Target: DUF1287 domain-containing protein from Campylobacter (possibly a single domain of it).

Target sequence: MKKAYKNIDNRLVFNIATYVQCTEFDVSDDTFLPGDIVTWMLPRNLPHIGVISDKFEGQTPLVIHNIGSGVQEENILYNYKITGHFRLK

Starting nanobody (VHH), numbered sequentially along the chain: QVQLQESGGGLVQAGGSLRLSCAASAASDEIILMGWYRQAPGKERAAAAAANLLGDTEAADSVKGRFTISRDNAKNTVYLQMNSLKPEDTAVYYCAARLLSNPFAVYWGQGTQVTVSS

Predicted starting complex, target first:
Amino acid sequence: MKKAYKNIDNRLVFNIATYVQCTEFDVSDDTFLPGDIVTWMLPRNLPHIGVISDKFEGQTPLVIHNIGSGVQEENILYNYKITGHFRLK
Amino acid sequence: QVQLQESGGGLVQAGGSLRLSCAASAASDEIILMGWYRQAPGKERAAAAAANLLGDTEAADSVKGRFTISRDNAKNTVYLQMNSLKPEDTAVYYCAARLLSNPFAVYWGQGTQVTVSS
């Protein structure tokens, strides 16, 4: 009885996360769709991650990312070396 | 980690309305997308409507003009106003969230049944 209540309580408290299948694109691929995940290497070998927006500045999509002071939507896609490009299925 | 709490599902007559709510326990500046997916019997789960952190919204073509999503960042809550409901809107509706800290994962609510009778 106590074990059943503990298990039920745990399931009710936490939502289930799924890691969805994704397509990994070559870093030389220049086709970015909204919702794509991009990773960069910033100066001093700092990894960075962001998500492609559906908004553009010119022909370049904006990126939703966190700069330490909050989430921003900025034109930074090509400002640093892209190290990864992924799309969820 | 995030906790998602859904409410508002039920049985409604065709032409009627329902409002779904989903409250999240994560900070609003970490939740880059909150939205609603739906899964009708025998169908794959499909996006219905979503709102990003910056106030942009999208809706599937099949529900545009009938479903309106809104997001209250102060409460980490998303709402789905469903109007002019049709029997084909019958589905389990799942609240979903993507976090910037782990964008390879989708966090799901437990789902709420919406049934539209003719």

All structures and changes in binding described here were computed, not measured.

## Design 1: D29E/A105L/Y107F

D29E/A105L/Y107F seemed to help predicted binding and became the baseline. In CDR3, A105 had touched only target Y19, while the longer leucine also reached A17, plausibly burying more of that strand. F107 kept the tyrosine's contact with A17. In CDR1, D29 had grazed target V71, and E29 found no lasting partner. Binder N102 lost its hydrogen bond to target Y19. No edit could be credited individually.

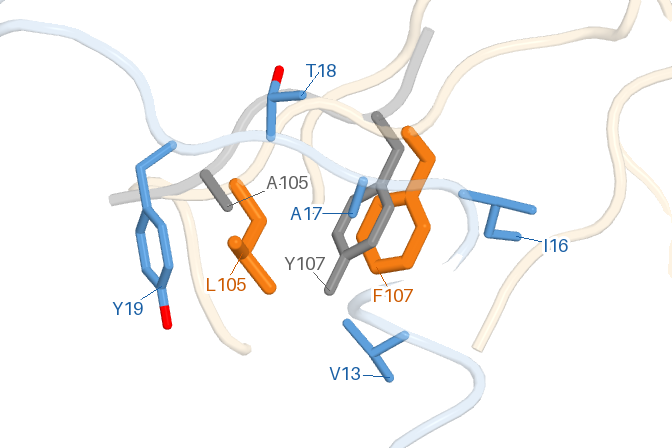
A105L and Y107F near target A17, T18 and Y19, with old side chains gray, new ones orange and target residues blue. In every panel, a dashed line is a polar contact in that particular model; only those that persist from model to model count as bonds in the text.

## Design 2: L105W/V106Y

The L105W/V106Y variant's predicted grip was far looser than the baseline's, and it was dropped. L105 had rested on target A17 and Y19, and the V106 backbone had hydrogen-bonded to that of target T18. The variant could not be placed reliably. Adjacent bulky rings may have obstructed the close approach that backbone pairing requires.

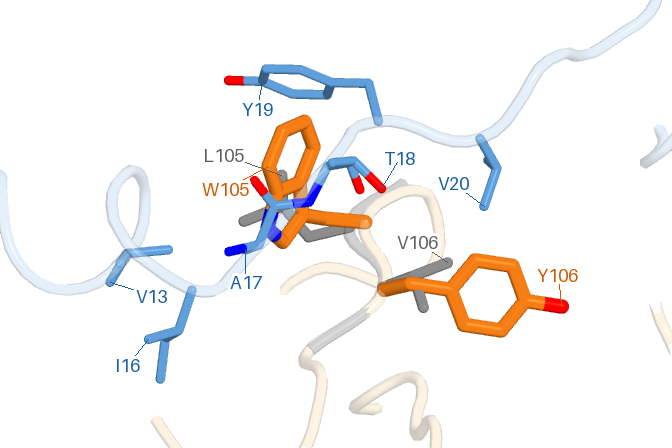
L105W/V106Y laid onto the earlier pose, near target A17, T18, Y19 and V20.

## Design 3: L53M/L105M

Mutant L53M/L105M roughly preserved predicted binding, so the baseline stayed. In CDR2, M53 met target I64 as leucine had. M105 kept target A17 but lost Y19, while binder E30 gained a hydrogen bond to target N66. Methionine, flexible and similarly hydrophobic, appeared to be an adequate substitute for leucine.

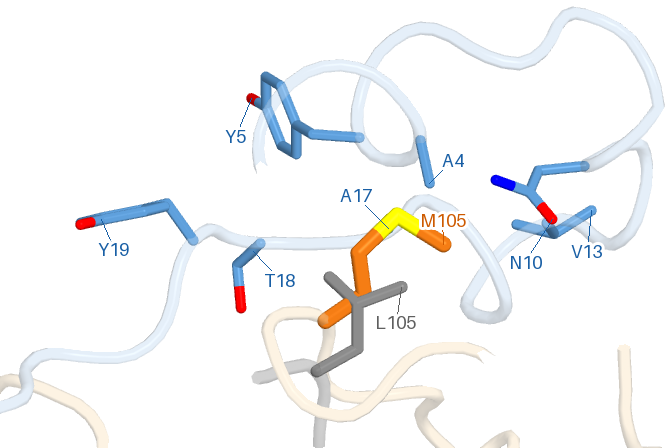
L105M near target V13, A17, T18 and Y19.

## Design 4: L100W/F104T

When L100W/F104T was introduced, predicted binding declined steeply, and the edits were discarded. L100 had nestled against target V51, I64, H65 and V71. F104 had covered target V20, C22, I37, I49 and F86 and paired its backbone with V20. No dependable pose emerged. Tryptophan may have crowded the first site, while small, polar threonine probably left the second uncovered.

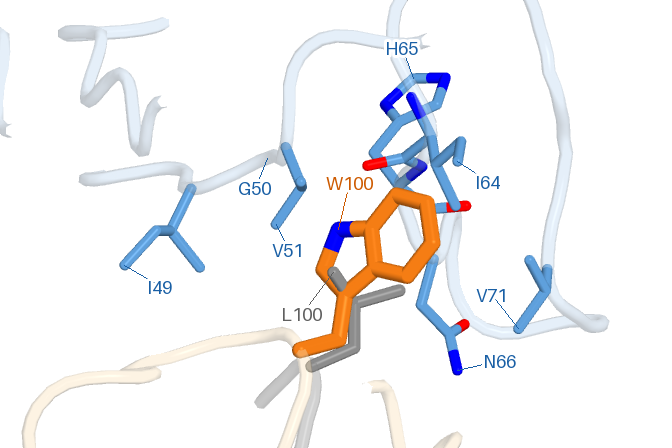
L100W laid onto the earlier pose, among target V51, I64, H65 and V71.

## Design 5: E30M/V106N

E30M/V106N was about equivalent to the baseline in predicted binding and was not kept. M30 added target I64 to the glutamate's contact with V71. N106 retained the backbone bond to target T18, an interaction that needs no particular side chain, and touched V20. Binder F104 gained target L88, and L100 exchanged target V51, I64 and H65 for I49 and G50. Gains and losses may have cancelled.

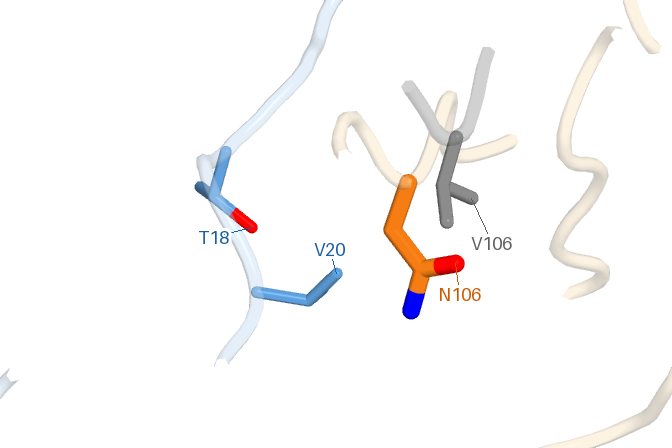
V106N beside target T18 and V20.

## Design 6: L100P/L105D

L100P/L105D seemed to hurt predicted binding badly and was rejected. The model found no trustworthy placement. Proline restricts the backbone and probably could not match the reach of L100 toward target V51 and I64. Aspartate put a charge where L105 had lain against target A17 and Y19, and burying an unpaired charge is costly.

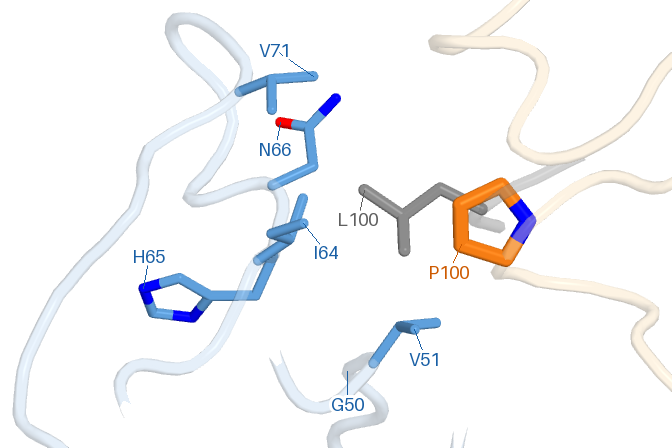
L100P laid onto the earlier pose, near target V51, I64, H65 and V71.

## Design 7: E30R/L54I/L105V

The E30R/L54I/L105V variant's predicted grip was looser, and the baseline stood. E30 had touched target V71, L54 in CDR2 had touched target D54, and L105 had covered target A17 and Y19. With the new pose uncertain, the cause was unclear. The edits reversed a charge and brought in isoleucine and valine, which branch closer to the backbone than leucine and may have fitted less well.

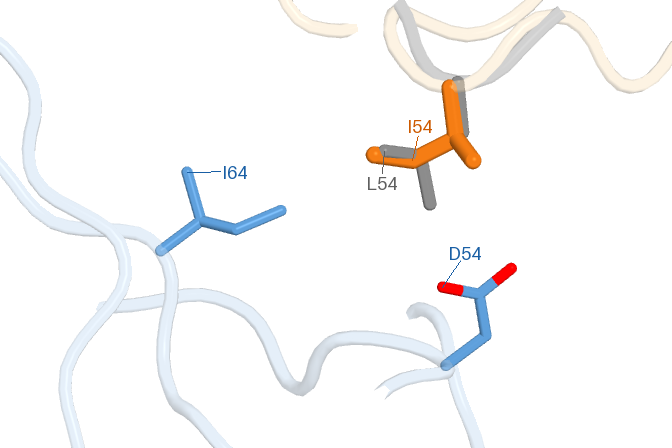
L54I laid onto the earlier pose, near target D54 and I64.

## Design 8: L100I/P103F/V106R

Mutant L100I/P103F/V106R had greatly diminished predicted binding and was set aside. All the edits fell in CDR3, where L100 had met target V51, I64, H65 and V71, P103 had sat on target I37 and I49, and V106 had paired with target T18. The variant had no reliable pose, so the contacts could not show which edit was responsible.

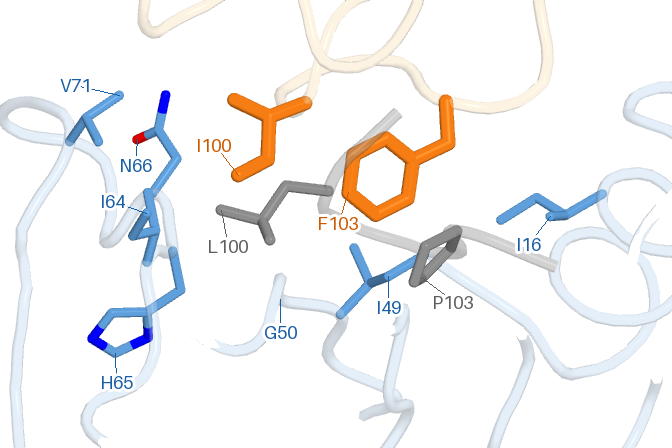
L100I and P103F near target I49, G50, I64, H65 and V71.

## Design 9: E30W/S101I/F104M

With E30W/S101I/F104M in the baseline, predicted binding fell sharply, and the edits were not retained. E30 had touched target V71, and S101 in CDR3 had only brushed target I49. No convincing complex was modelled. Both positions gained bulk just as F104, then the main cover for target C22, I37, I49 and F86, lost its ring. Either crowding or lost coverage could have contributed.

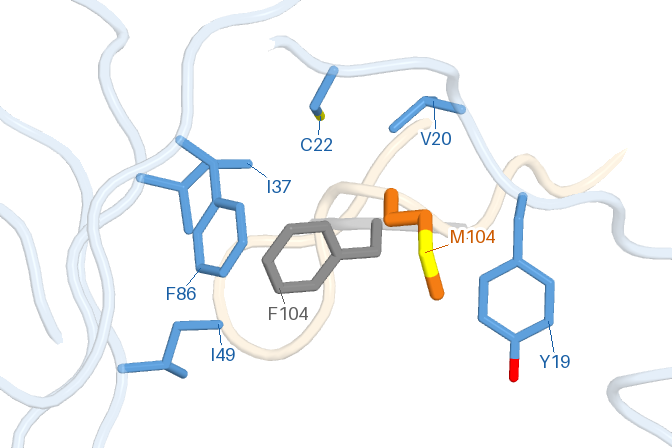
F104M laid onto the earlier pose, near target C22, I37, I49 and F86.

## Design 10: E30I/P103F

E30I/P103F was predicted to be far stronger than the baseline and replaced it. P103 had reached only target I37 and I49, whereas the phenyl ring extended to C22 and F86, probably filling this hydrophobic patch more fully. I30 replaced a charge with a nonpolar side chain and added target H65 and N66 to V71.

Nearby, the backbone of binder S28 hydrogen-bonded to target N66, and binder I32 gained target I37 and L88. L100 gave up target I64, H65 and V71. The improvement belonged to the pair of edits, but it showed that P103F, also present in design 8, could be accommodated.

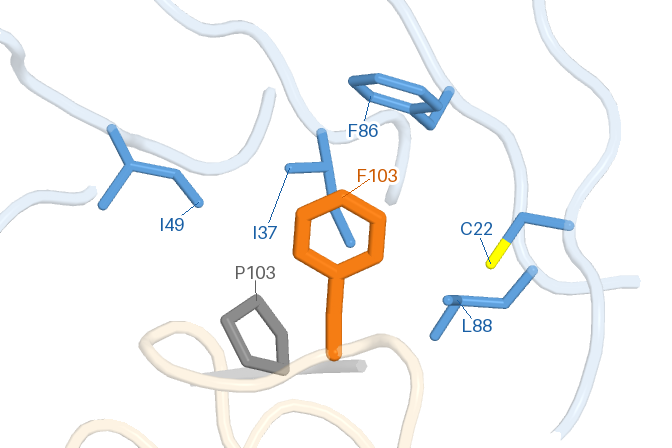
P103F against target C22, I37, I49, F86 and L88.

## Design 11: I32L/R98H

I32L/R98H appeared to do considerable harm to predicted binding and was dropped. In CDR1, L32 kept target I37 but traded L88 for V51. In CDR3, H98 kept target L88 and added V20. Binder L105 gained target A17, while L54 lost target S53 and F103 lost target C22. A poorer seating of F103 may have mattered, but these modest changes did not explain so large a decline.

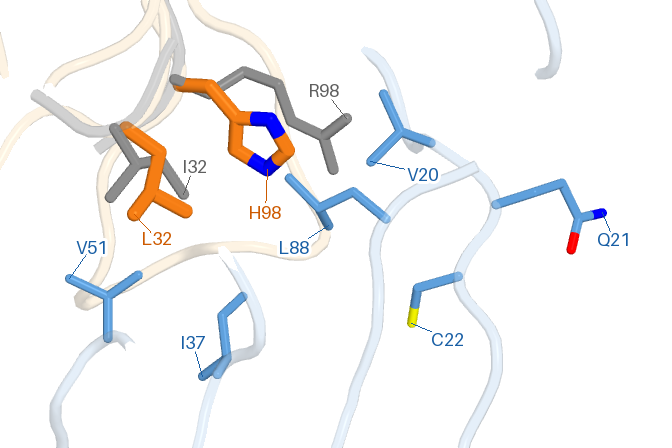
I32L and R98H near target V20, I37, V51 and L88.

## Design 12: L54F/L105F

The L54F/L105F variant's modelled grip was looser, so it was not adopted. F54 added target G35 and I64 to the leucine's P34, S53 and D54, but F105 left target Y19 and only skimmed T18. The binder shifted, and although R98 gained target V20, L53 lost target I64, F103 lost target C22, and framework W108 lost its backbone bond to target I16. The larger rings may have gained local contact at the expense of the overall fit.

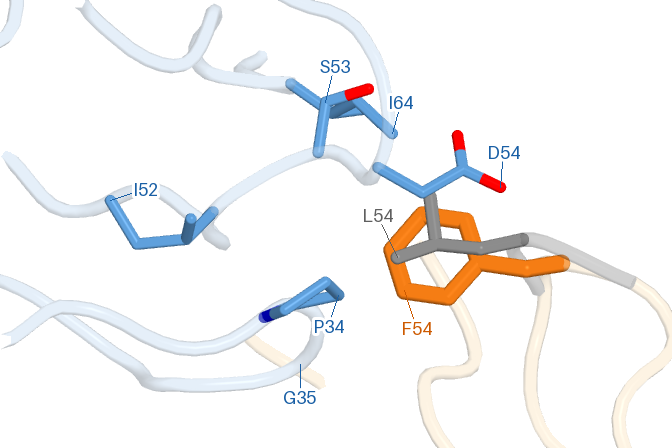
L54F near target P34, G35, S53, D54 and I64.

## Design 13: L100F/V106R

Mutant L100F/V106R showed much diminished predicted binding and was discarded. In this baseline, L100 had lain against target I37, I49 and G50, and V106 had paired with target T18 and touched V20. The variant's position could not be resolved. As every replacement of L100 had ended this way, the site seemed to favor leucine's shape, though none was tested alone.

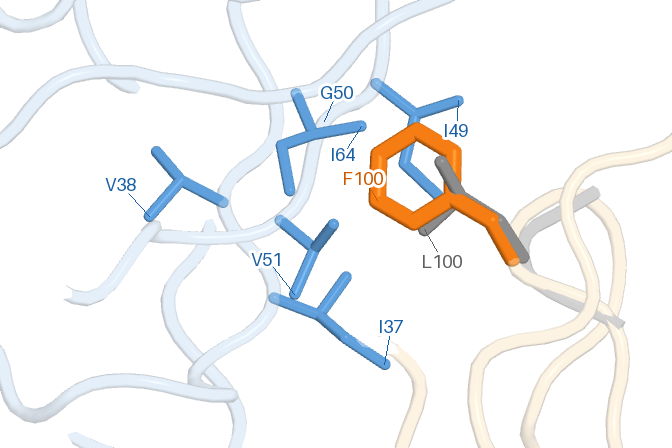
L100F laid onto the earlier pose, near target I37, I49, G50 and V51.

## Design 14: L54S/F104T

When L54S/F104T entered the baseline, predicted binding dropped steeply, and the edits were rejected. S54 lost target P34 and S53 and stayed only marginally in touch with D54. T104 kept the backbone bond to target V20 but lost the ring's contact with Y19. Binder I32 moved from target I37 to V51. Small polar side chains probably buried too little surface here.

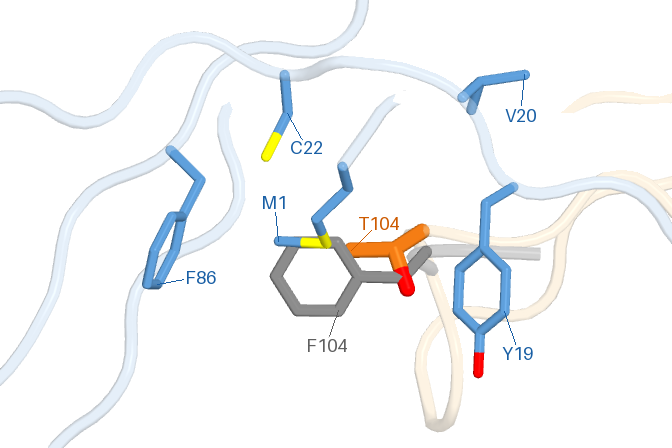
F104T near target Y19, V20, C22 and F86.

## Design 15: L105G/V106R

L105G/V106R was far weaker than the baseline in the prediction and was left behind. Neither new residue held onto the target, so the contacts with target Y19 and V20 and the backbone bond to T18 disappeared. The binder moved, with I32 losing target L88 and L54 losing target S53 and D54. Glycine, flexible and lacking a side chain, may have unsettled the paired stretch of CDR3.

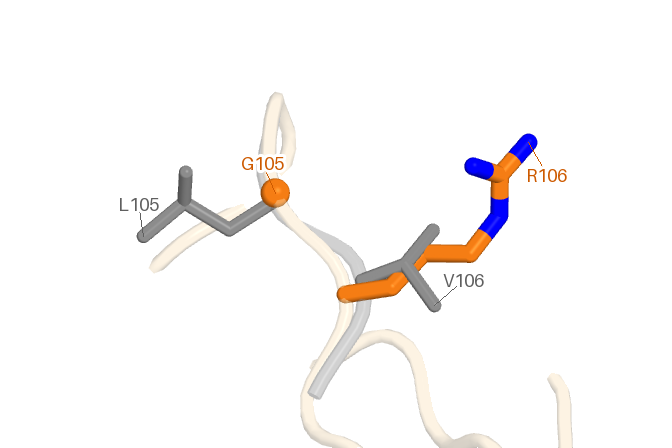
V106R and L105G with the old binder laid onto the new pose, and no target residue close enough to draw.

## Design 16: F104M/V106R

F104M/V106R seemed to help predicted binding and became the baseline. M104 kept the backbone bond to target V20 and touched C22 instead of Y19. R106, like valine, paired with target T18 and leaned on V20, which binder R98 now also reached.

Both edits had appeared in weaker designs, so context evidently mattered. Unlike in design 9, F103 was present to cover the hydrophobic patch, perhaps freeing position 104 from needing a ring. Unlike in the earlier V106R designs, L100 and L105 were both intact.

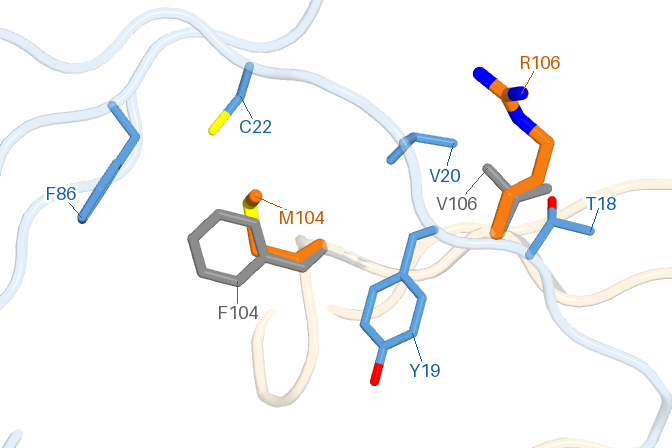
F104M and V106R beside target T18, Y19, V20 and C22.

## What the predictions favored

The best design overall was design 16, carrying D29E/E30I/P103F/F104M/A105L/V106R/Y107F. It was predicted to bind far better than the starting nanobody, with a confidently modelled interface.

Final sequence: QVQLQESGGGLVQAGGSLRLSCAASAASEIIILMGWYRQAPGKERAAAAAANLLGDTEAADSVKGRFTISRDNAKNTVYLQMNSLKPEDTAVYYCAARLLSNFMLRFWGQGTQVTVSS

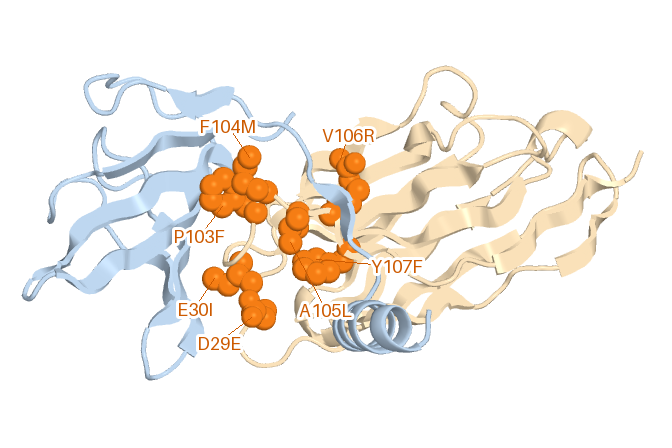
The final complex, with the target pale blue, the binder pale orange and side chains that differ from the start as orange spheres.

The predictions favored nonpolar cover for the target patch formed by C22, I37, I49 and F86. Binder F103 supplied it, flanked by L100 against target I37 and I49 to V51, and by I32 against target I37 and L88. They also favored backbone pairing from binder 104, 106 and 108 to target V20, T18 and I16. Along that stretch, position 104 suited phenylalanine or, beside F103, methionine. Position 105 suited leucine or methionine, while 106 tolerated valine, asparagine or arginine in the right surroundings. At the edges, the best design placed I30 against target H65, N66 and V71, L53 against I64, L54 against P34 and S53, and F107 against A17.

Because edits always came in groups, the cautions were tentative. The predictions argued against replacing L100 or L54, changing I32 and R98 together, placing threonine at 104, and putting an aromatic ring, aspartate, valine or glycine at 105. Extra contacts appeared to be of little use when they disturbed the hydrophobic cover or the backbone pairing.